# A nanobody against an Acidithiobacillus DUF5397 protein

The target is a DUF5397 family protein from Acidithiobacillus, or possibly one domain of it.

Target sequence: MPPLLENVLYNHEIRRVPMQPHIAGFPHPELIGTFRQFGPFGIPYQILKEGHDTVKGWTVEIEVPQTGERLEYPLKDALDDPEAR

Starting nanobody: QVQLQESGGGLVQAGESLRLSCAASGGTSSIAIMGWFRQAPGKEREFVASIKWSDGNTYAMDFVKGRFTISRDNSKNTLYLQMNSLKPEDTAVYYCAALNEPGGYNPKYQFDYWGQGTQVTVSS

Folding the sequences together gives this model.
Amino acid sequence: MPPLLENVLYNHEIRRVPMQPHIAGFPHPELIGTFRQFGPFGIPYQILKEGHDTVKGWTVEIEVPQTGERLEYPLKDALDDPEAR
Amino acid sequence: QVQLQESGGGLVQAGESLRLSCAASGGTSSIAIMGWFRQAPGKEREFVASIKWSDGNTYAMDFVKGRFTISRDNSKNTLYLQMNSLKPEDTAVYYCAALNEPGGYNPKYQFDYWGQGTQVTVSS
Repeated sequence: MPPLLENVLYNHEIRRVPMQPHIAGFPHPELIGTFRQFGPFGIPYQILKEGHDTVKGWTVEIEVPQTGERLEYPLKDALDDPEAR
Repeated sequence: QVQLQESGGGLVQAGESLRLSCAASGGTSSIAIMGWFRQAPGKEREFVASIKWSDGNTYAMDFVKGRFTISRDNSKNTLYLQMNSLKPEDTAVYYCAALNEPGGYNPKYQFDYWGQGTQVTVSS
């Protein structure tokens, strides 16, 4: 473990380089713009954009064309949902 | 409990028209959305079109836009699907479906009630 002087030098060096690797981005960018439906017997929705990386996993922002409703939706559910054409 | 009964299916030639009907009975006061699905042999059931019961706003998939029109007659609790310019790929069993207002036990945006289906066959 370097002493305090090395911590100062380390902080100086680190200001130009991140301490940790950057997190991976949204894992399924190919889904943006596509249509799926709420389960095998649901109405369609459109995936508008990535949402947030939460403790429960990533989300997406979706729109329900029938109602105009926009909501944040779990990515894992969107992946399990059927494609809509 | 809502009950749905489809009618109007049959055998037609490509380019012809059919009108499907779906009569809704039972506890229909809670219906929020009605719609049509179809299922061709060996394929998954797919959404075709829906109508919001309160205001008549419609939504249809691009593969049927301009050819199919969903409509309703609130006085008869009847849903229609007018199918024009039919193609062989429209051959399927067509199902009427109803989705109740949120606040019931069922998950939001999944259809709760289904008819038994009506066969549409389009020959080339």

Numbering runs sequentially along each chain and follows no antibody scheme. All structures and outcomes here come from computational modelling, with nothing measured.

The target's site combines a largely nonpolar stretch from Phe35 to Pro44, a segment from Pro65 to Leu71, and the terminal Ala84 and Arg85. The nanobody meets it with framework residues and its three binding loops, CDR1 to CDR3. Each variant is compared with the parent sequence, the best design up to that point. Substitutions are always in the binder.

## Variant 1

Changing Ile33 to Trp in CDR1 and Tyr109 to Val in CDR3 brings a large predicted loss. In the parent, Ile33 rests against target Gln66, while Tyr109 lies among the target's Phe38, Ile43 and Val64 and hydrogen-bonds to its Thr67 and Glu69. The variant has no reliable placement, so its contacts are unknown. Valine lacks tyrosine's reach and hydroxyl, and tryptophan may be too bulky.

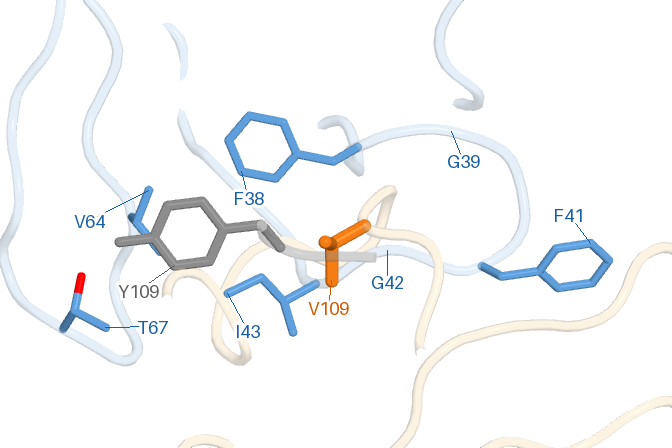
Tyr109 to Val overlaid on the parent's pose near target Phe38, Ile43 and Thr67, with the old side chain gray, the new one orange and target residues blue. In every panel, a dashed line is a polar contact in that particular model; the description keeps to bonds found in a majority of the models.

## Variant 2

Ile51 to Leu and Lys52 to Gly, both in CDR2, are expected to help. Both original residues only graze target Gln66. Gly52 remains peripheral, but Leu51 makes a backbone hydrogen bond to it. A small adjustment of the loop may be responsible, although neither substitution can be credited alone. This becomes the parent sequence.

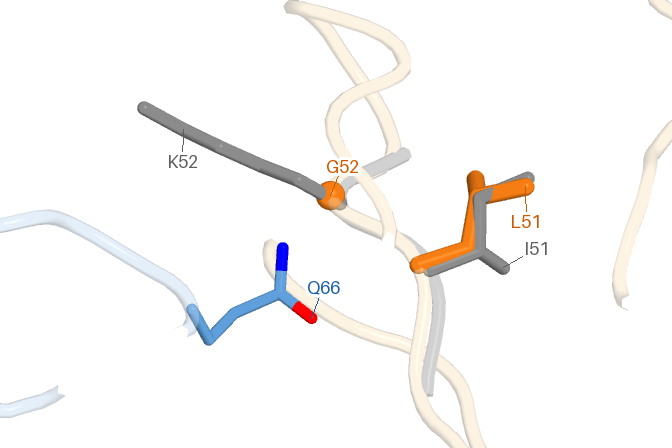
Ile51 to Leu and Lys52 to Gly beside target Gln66.

## Variant 3

With Leu51 to Lys, plus Gln110 to Met and Phe111 to Leu in CDR3, the modelled interface deteriorates sharply. The parent's Gln110 touches target Phe38, and Phe111 covers target Gly42 and Ile43 while bonding backbone to backbone with target Phe41. No dependable pose emerges. Losing the flat ring or adding charge at 51 could each contribute.

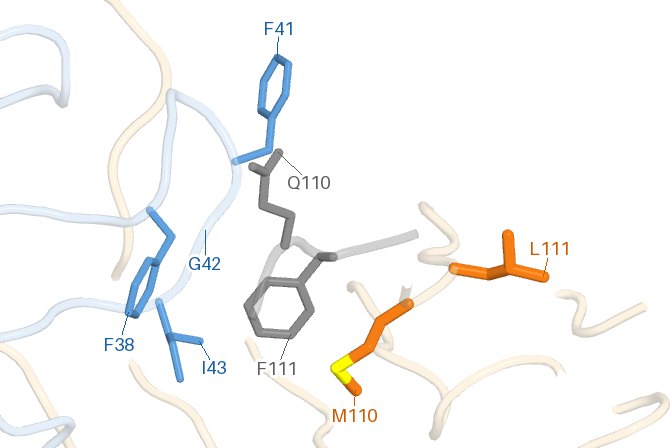
Phe111 to Leu and Gln110 to Met on the parent's pose, near target Phe38, Phe41, Gly42 and Ile43.

## Variant 4

Thr58 to His and Tyr59 to Leu in CDR2, with Tyr109 to His, are computed to be unfavorable. His109 still hydrogen-bonds to target Glu69 but no longer reaches target Val64 or Thr67. Leu59 gives up target Pro44 while gaining a backbone bond to target Gln66, and His58 makes no lasting contact. The smaller side chains at 59 and 109 seem to cover less surface.

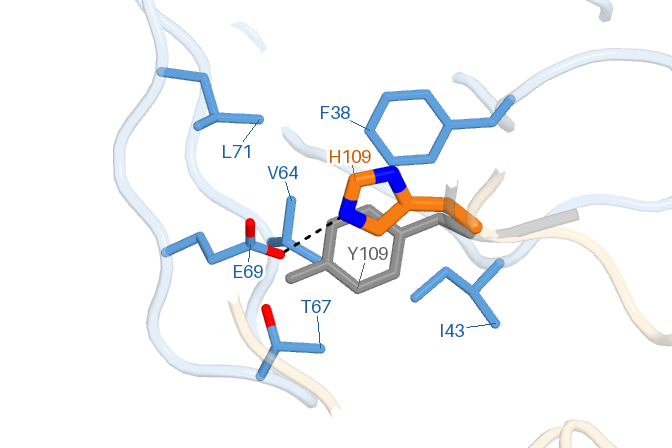
Tyr109 to His among target Phe38, Ile43, Val64, Thr67 and Glu69.

## Variant 5

Pairing Thr58 to Trp with Tyr109 to Glu is predicted to diminish binding. Trp58 stays at the margin, and Glu109 loses the tyrosine's hydrogen bonds, merely brushing target Gly42 and Ile43. An acid probably fits poorly between nonpolar residues and the target's negative Glu69.

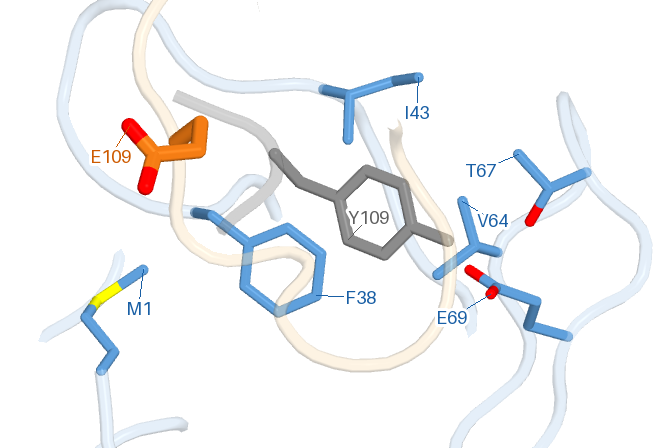
Tyr109 to Glu with target Phe38, Ile43, Thr67 and Glu69.

## Variant 6

Two CDR2 substitutions, Asn57 to Ser and Thr58 to Ile, are expected to hurt. Ser57 keeps the backbone bond to target Gln66 and adds a further hydrogen bond to it, while position 58 remains marginal. The contacts do not explain this result.

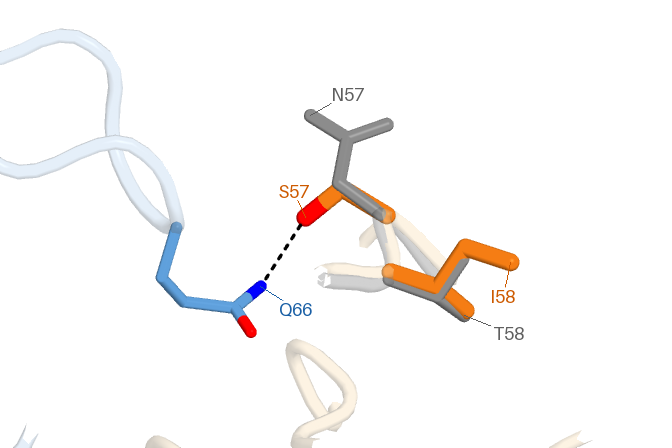
Asn57 to Ser and Thr58 to Ile next to target Gln66.

## Variant 7

Ser50 to Leu in CDR2 and Tyr109 to Phe are computed to be strongly unfavorable. The complex cannot be modelled with confidence. Each substitution removes a hydroxyl from a residue that hydrogen-bonds to the target, Ser50 to Gln66 and Tyr109 to Thr67 and Glu69, so either could matter.

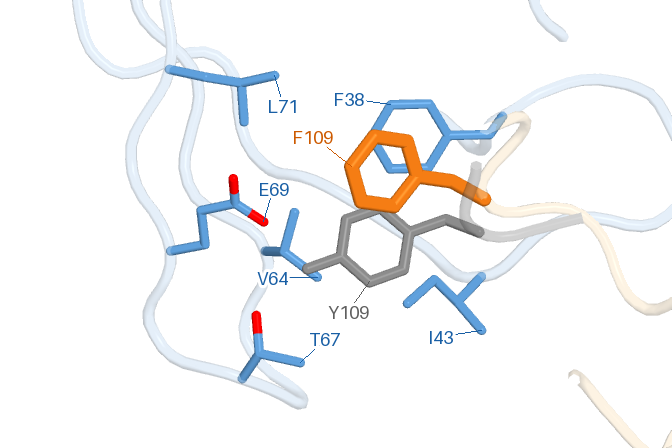
Tyr109 to Phe superimposed on the parent's pose, near target Phe38, Thr67 and Glu69.

## Variant 8

Combining Tyr109 to Arg with Phe111 to Tyr gives a predicted loss. Arg109 forms a salt bridge with target Glu69 but leaves target Val64 and Thr67. Tyr111 keeps its backbone bond to target Phe41 yet loses target Gly42. Binder Leu51 also loses its bond to target Gln66. The new charge pairing apparently fails to offset these changes.

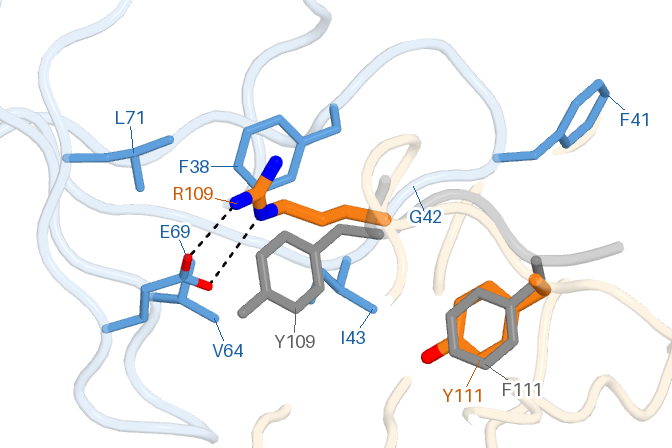
Tyr109 to Arg and Phe111 to Tyr near target Phe41, Gly42, Ile43 and Glu69.

## Variant 9

Thr58 to Ile, Lys108 to Val and Tyr109 to Ile are predicted to diminish binding greatly. Val108, in CDR3, forfeits the lysine's salt bridge with target Glu69, and Ile109 cannot replace the tyrosine's hydrogen bond to it. Ile58 remains peripheral. Leaving that acid without either partner is a plausible cause.

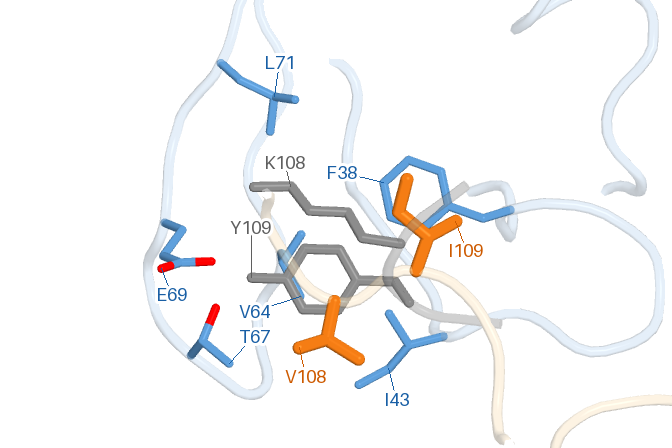
Tyr109 to Ile and Lys108 to Val near target Phe38, Ile43 and Glu69.

## Variant 10

The modelled interface deteriorates with Gly52 to Asn and Tyr109 to Leu. Asn52, like glycine, only skims target Gln66. Leu109 retains target Phe38 and the backbone bond to target Ile43, but loses target Val64, Thr67 and Glu69. Nonpolar contact alone seems insufficient here.

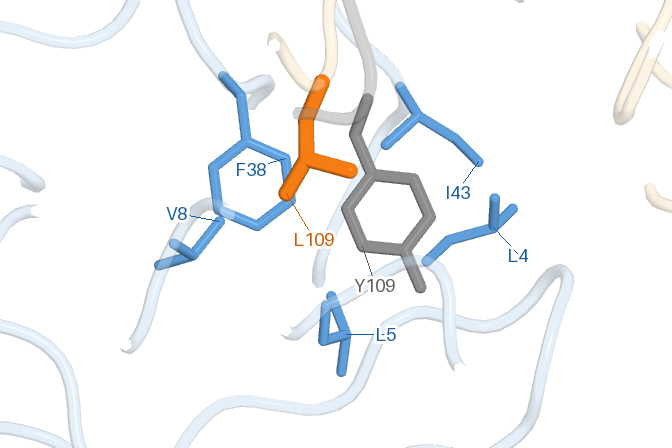
Tyr109 to Leu, with the parent laid onto the new pose, near target Leu4, Leu5, Val8, Phe38 and Ile43.

## Variant 11

Ile33 to Val and Ser50 to Asn are expected to hurt considerably. Both original residues contact target Gln66, and the variant has no trustworthy pose. Since the changes are chemically modest, the fit around that glutamine may be tight.

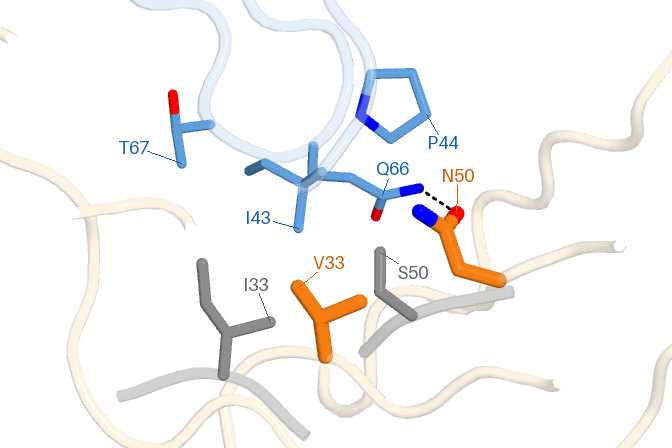
Ile33 to Val and Ser50 to Asn near target Ile43, Gln66 and Thr67.

## Variant 12

With Tyr59 to Phe, plus Leu99 to Ile and Asn100 to Leu in CDR3, the modelled interface improves. Phe59 keeps target Pro44 and Pro65 and trades target Gln66 for Phe35, nonpolar surroundings that may suit a ring without a hydroxyl. Positions 99 and 100 make no stable target contact before or after. Binder Ile33 gains target Ile43, although binder Arg38 now lies near the like-charged target Arg85. The substitutions cannot be separated, and all enter the parent sequence.

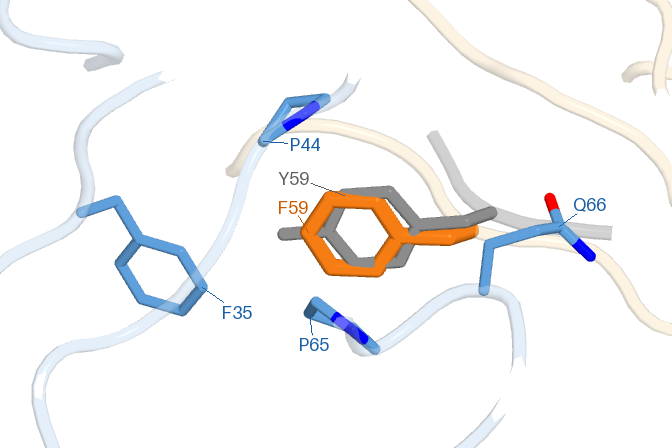
Tyr59 to Phe among target Phe35, Pro44, Pro65 and Gln66.

## Variant 13

A large predicted loss follows Ile33 to Ser and Phe111 to His. Both replace nonpolar side chains that touch target Ile43 with smaller, polar ones. That may weaken the hydrophobic contact, but the pose is too uncertain to tell.

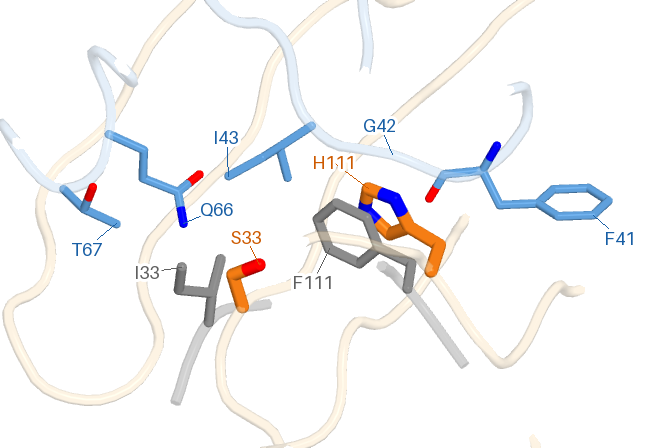
Phe111 to His and Ile33 to Ser near target Phe41, Gly42, Ile43 and Gln66.

## Variant 14

Gly103 to Asp and Tyr109 to Arg, both in CDR3, are predicted to boost binding. Position 103 has no persistent target contact either way. Arg109 covers less of the target than tyrosine, but keeps target Phe38 and the backbone bond to target Ile43, and forms a salt bridge with target Glu69. Arginine also appears in the unfavorable variant 8, so the difference may lie in retaining Phe111, adding Asp103 or the changed parent. Both substitutions join the parent sequence.

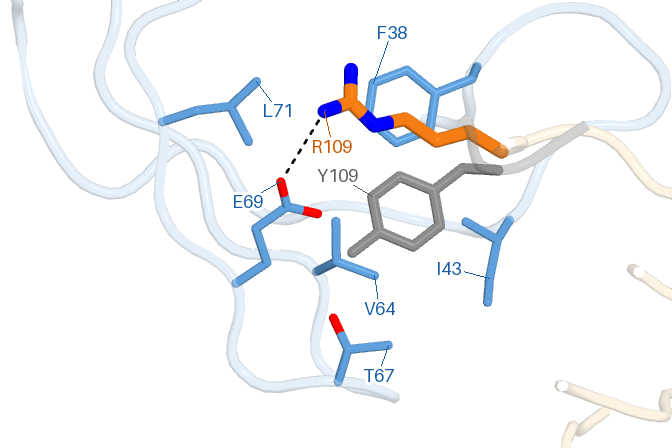
Tyr109 to Arg with target Phe38, Ile43 and Glu69.

## Variant 15

Pro107 to Ala and Phe111 to Gly, in CDR3, are computed to be highly unfavorable, and no credible pose results. Glycine removes the ring covering target Gly42 and Ile43. Pro107 has no regular target contact, but replacing it could loosen the loop.

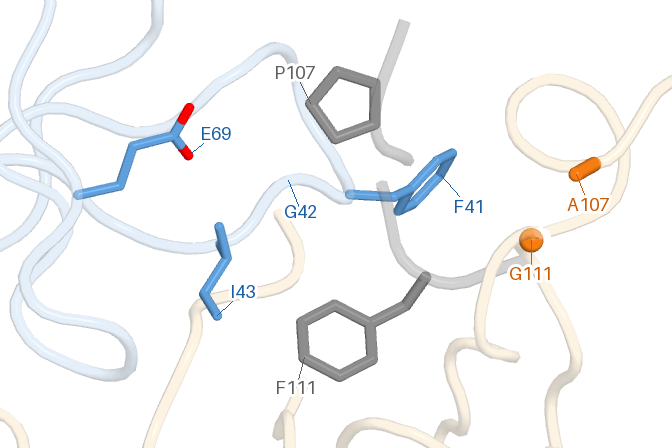
Phe111 to Gly and Pro107 to Ala on the parent's pose, near target Phe41, Gly42, Ile43 and Glu69.

## Variant 16

Phe59 to Leu with Phe111 to Leu is expected to hurt badly. The binder's placement becomes uncertain. Leucine preserves hydrophobicity, so ring size or shape probably matters against the target's Phe35 and prolines, its Gly42 and Ile43, or both.

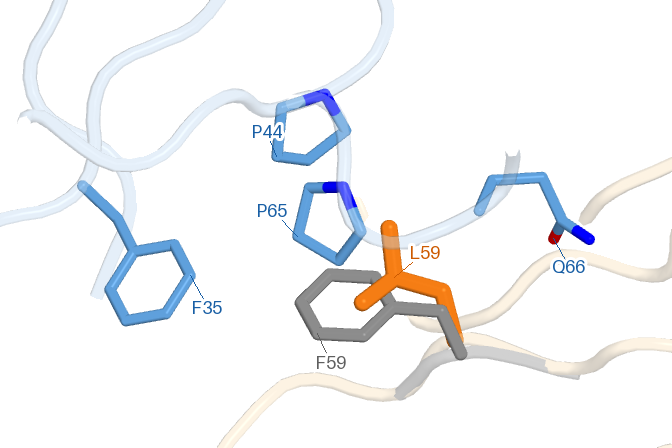
Phe59 to Leu overlaid on the parent's pose beside target Phe35, Pro44 and Pro65.

## Variant 17

Ser50 to Thr, Pro107 to Ser and Phe111 to Pro produce a steep predicted loss. Thr50 keeps the hydrogen bond to target Gln66, though binder Leu51 loses its own, and Ser107 just brushes target Glu69. Pro111 loses target Ile43 and the backbone bond to target Phe41. Proline has no amide hydrogen and constrains the backbone, which may explain the missing bond.

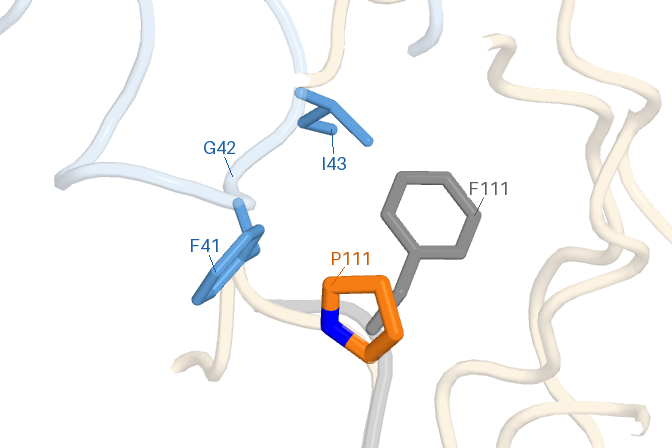
Phe111 to Pro against target Phe41, Gly42 and Ile43.

## What the predictions favor

The best design is variant 14, which also carries the substitutions of variants 2 and 12. Its interface is modelled confidently, and it is predicted to bind far better than the starting nanobody.

Final sequence: QVQLQESGGGLVQAGESLRLSCAASGGTSSIAIMGWFRQAPGKEREFVASLGWSDGNTFAMDFVKGRFTISRDNSKNTLYLQMNSLKPEDTAVYYCAAILEPDGYNPKRQFDYWGQGTQVTVSS

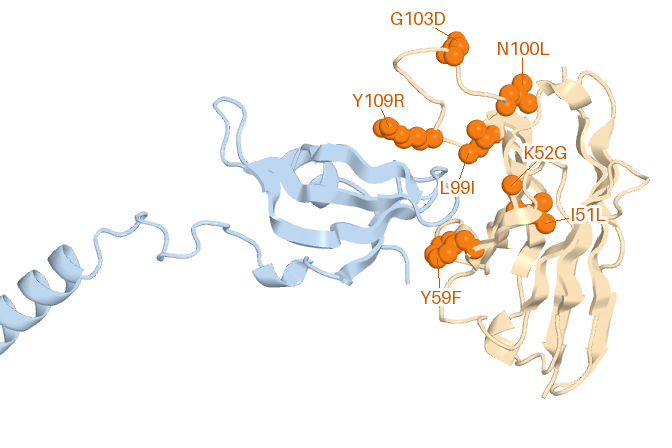
The final complex, with the target pale blue, the binder pale orange and side chains that differ from the start as orange spheres.

Because substitutions always come in groups, these preferences are inferences. The predictions favor phenylalanine at binder position 111, over target Gly42 and Ile43, and an aromatic ring at 59, where phenylalanine meets the target's Phe35, Pro44 and Pro65. Position 109 seems to need a long side chain, tyrosine or arginine, that touches target Phe38 and offers a polar partner to target Glu69.

Around target Gln66, the models favor nonpolar Ile33, small polar Ser50, and the backbone bonds of Leu51 and Asn57. The unchanged framework supplies further contacts: Phe37, Arg45 and Trp114 meet target Phe41, Phe47 and Met61 meet target Pro44, and Glu46 pairs with target Arg85.

The changes to avoid are an acidic or purely nonpolar residue at 109, leaving target Glu69 unpaired, and replacing Ile33, Ser50 or Phe111, which occurs only in variants with a predicted loss.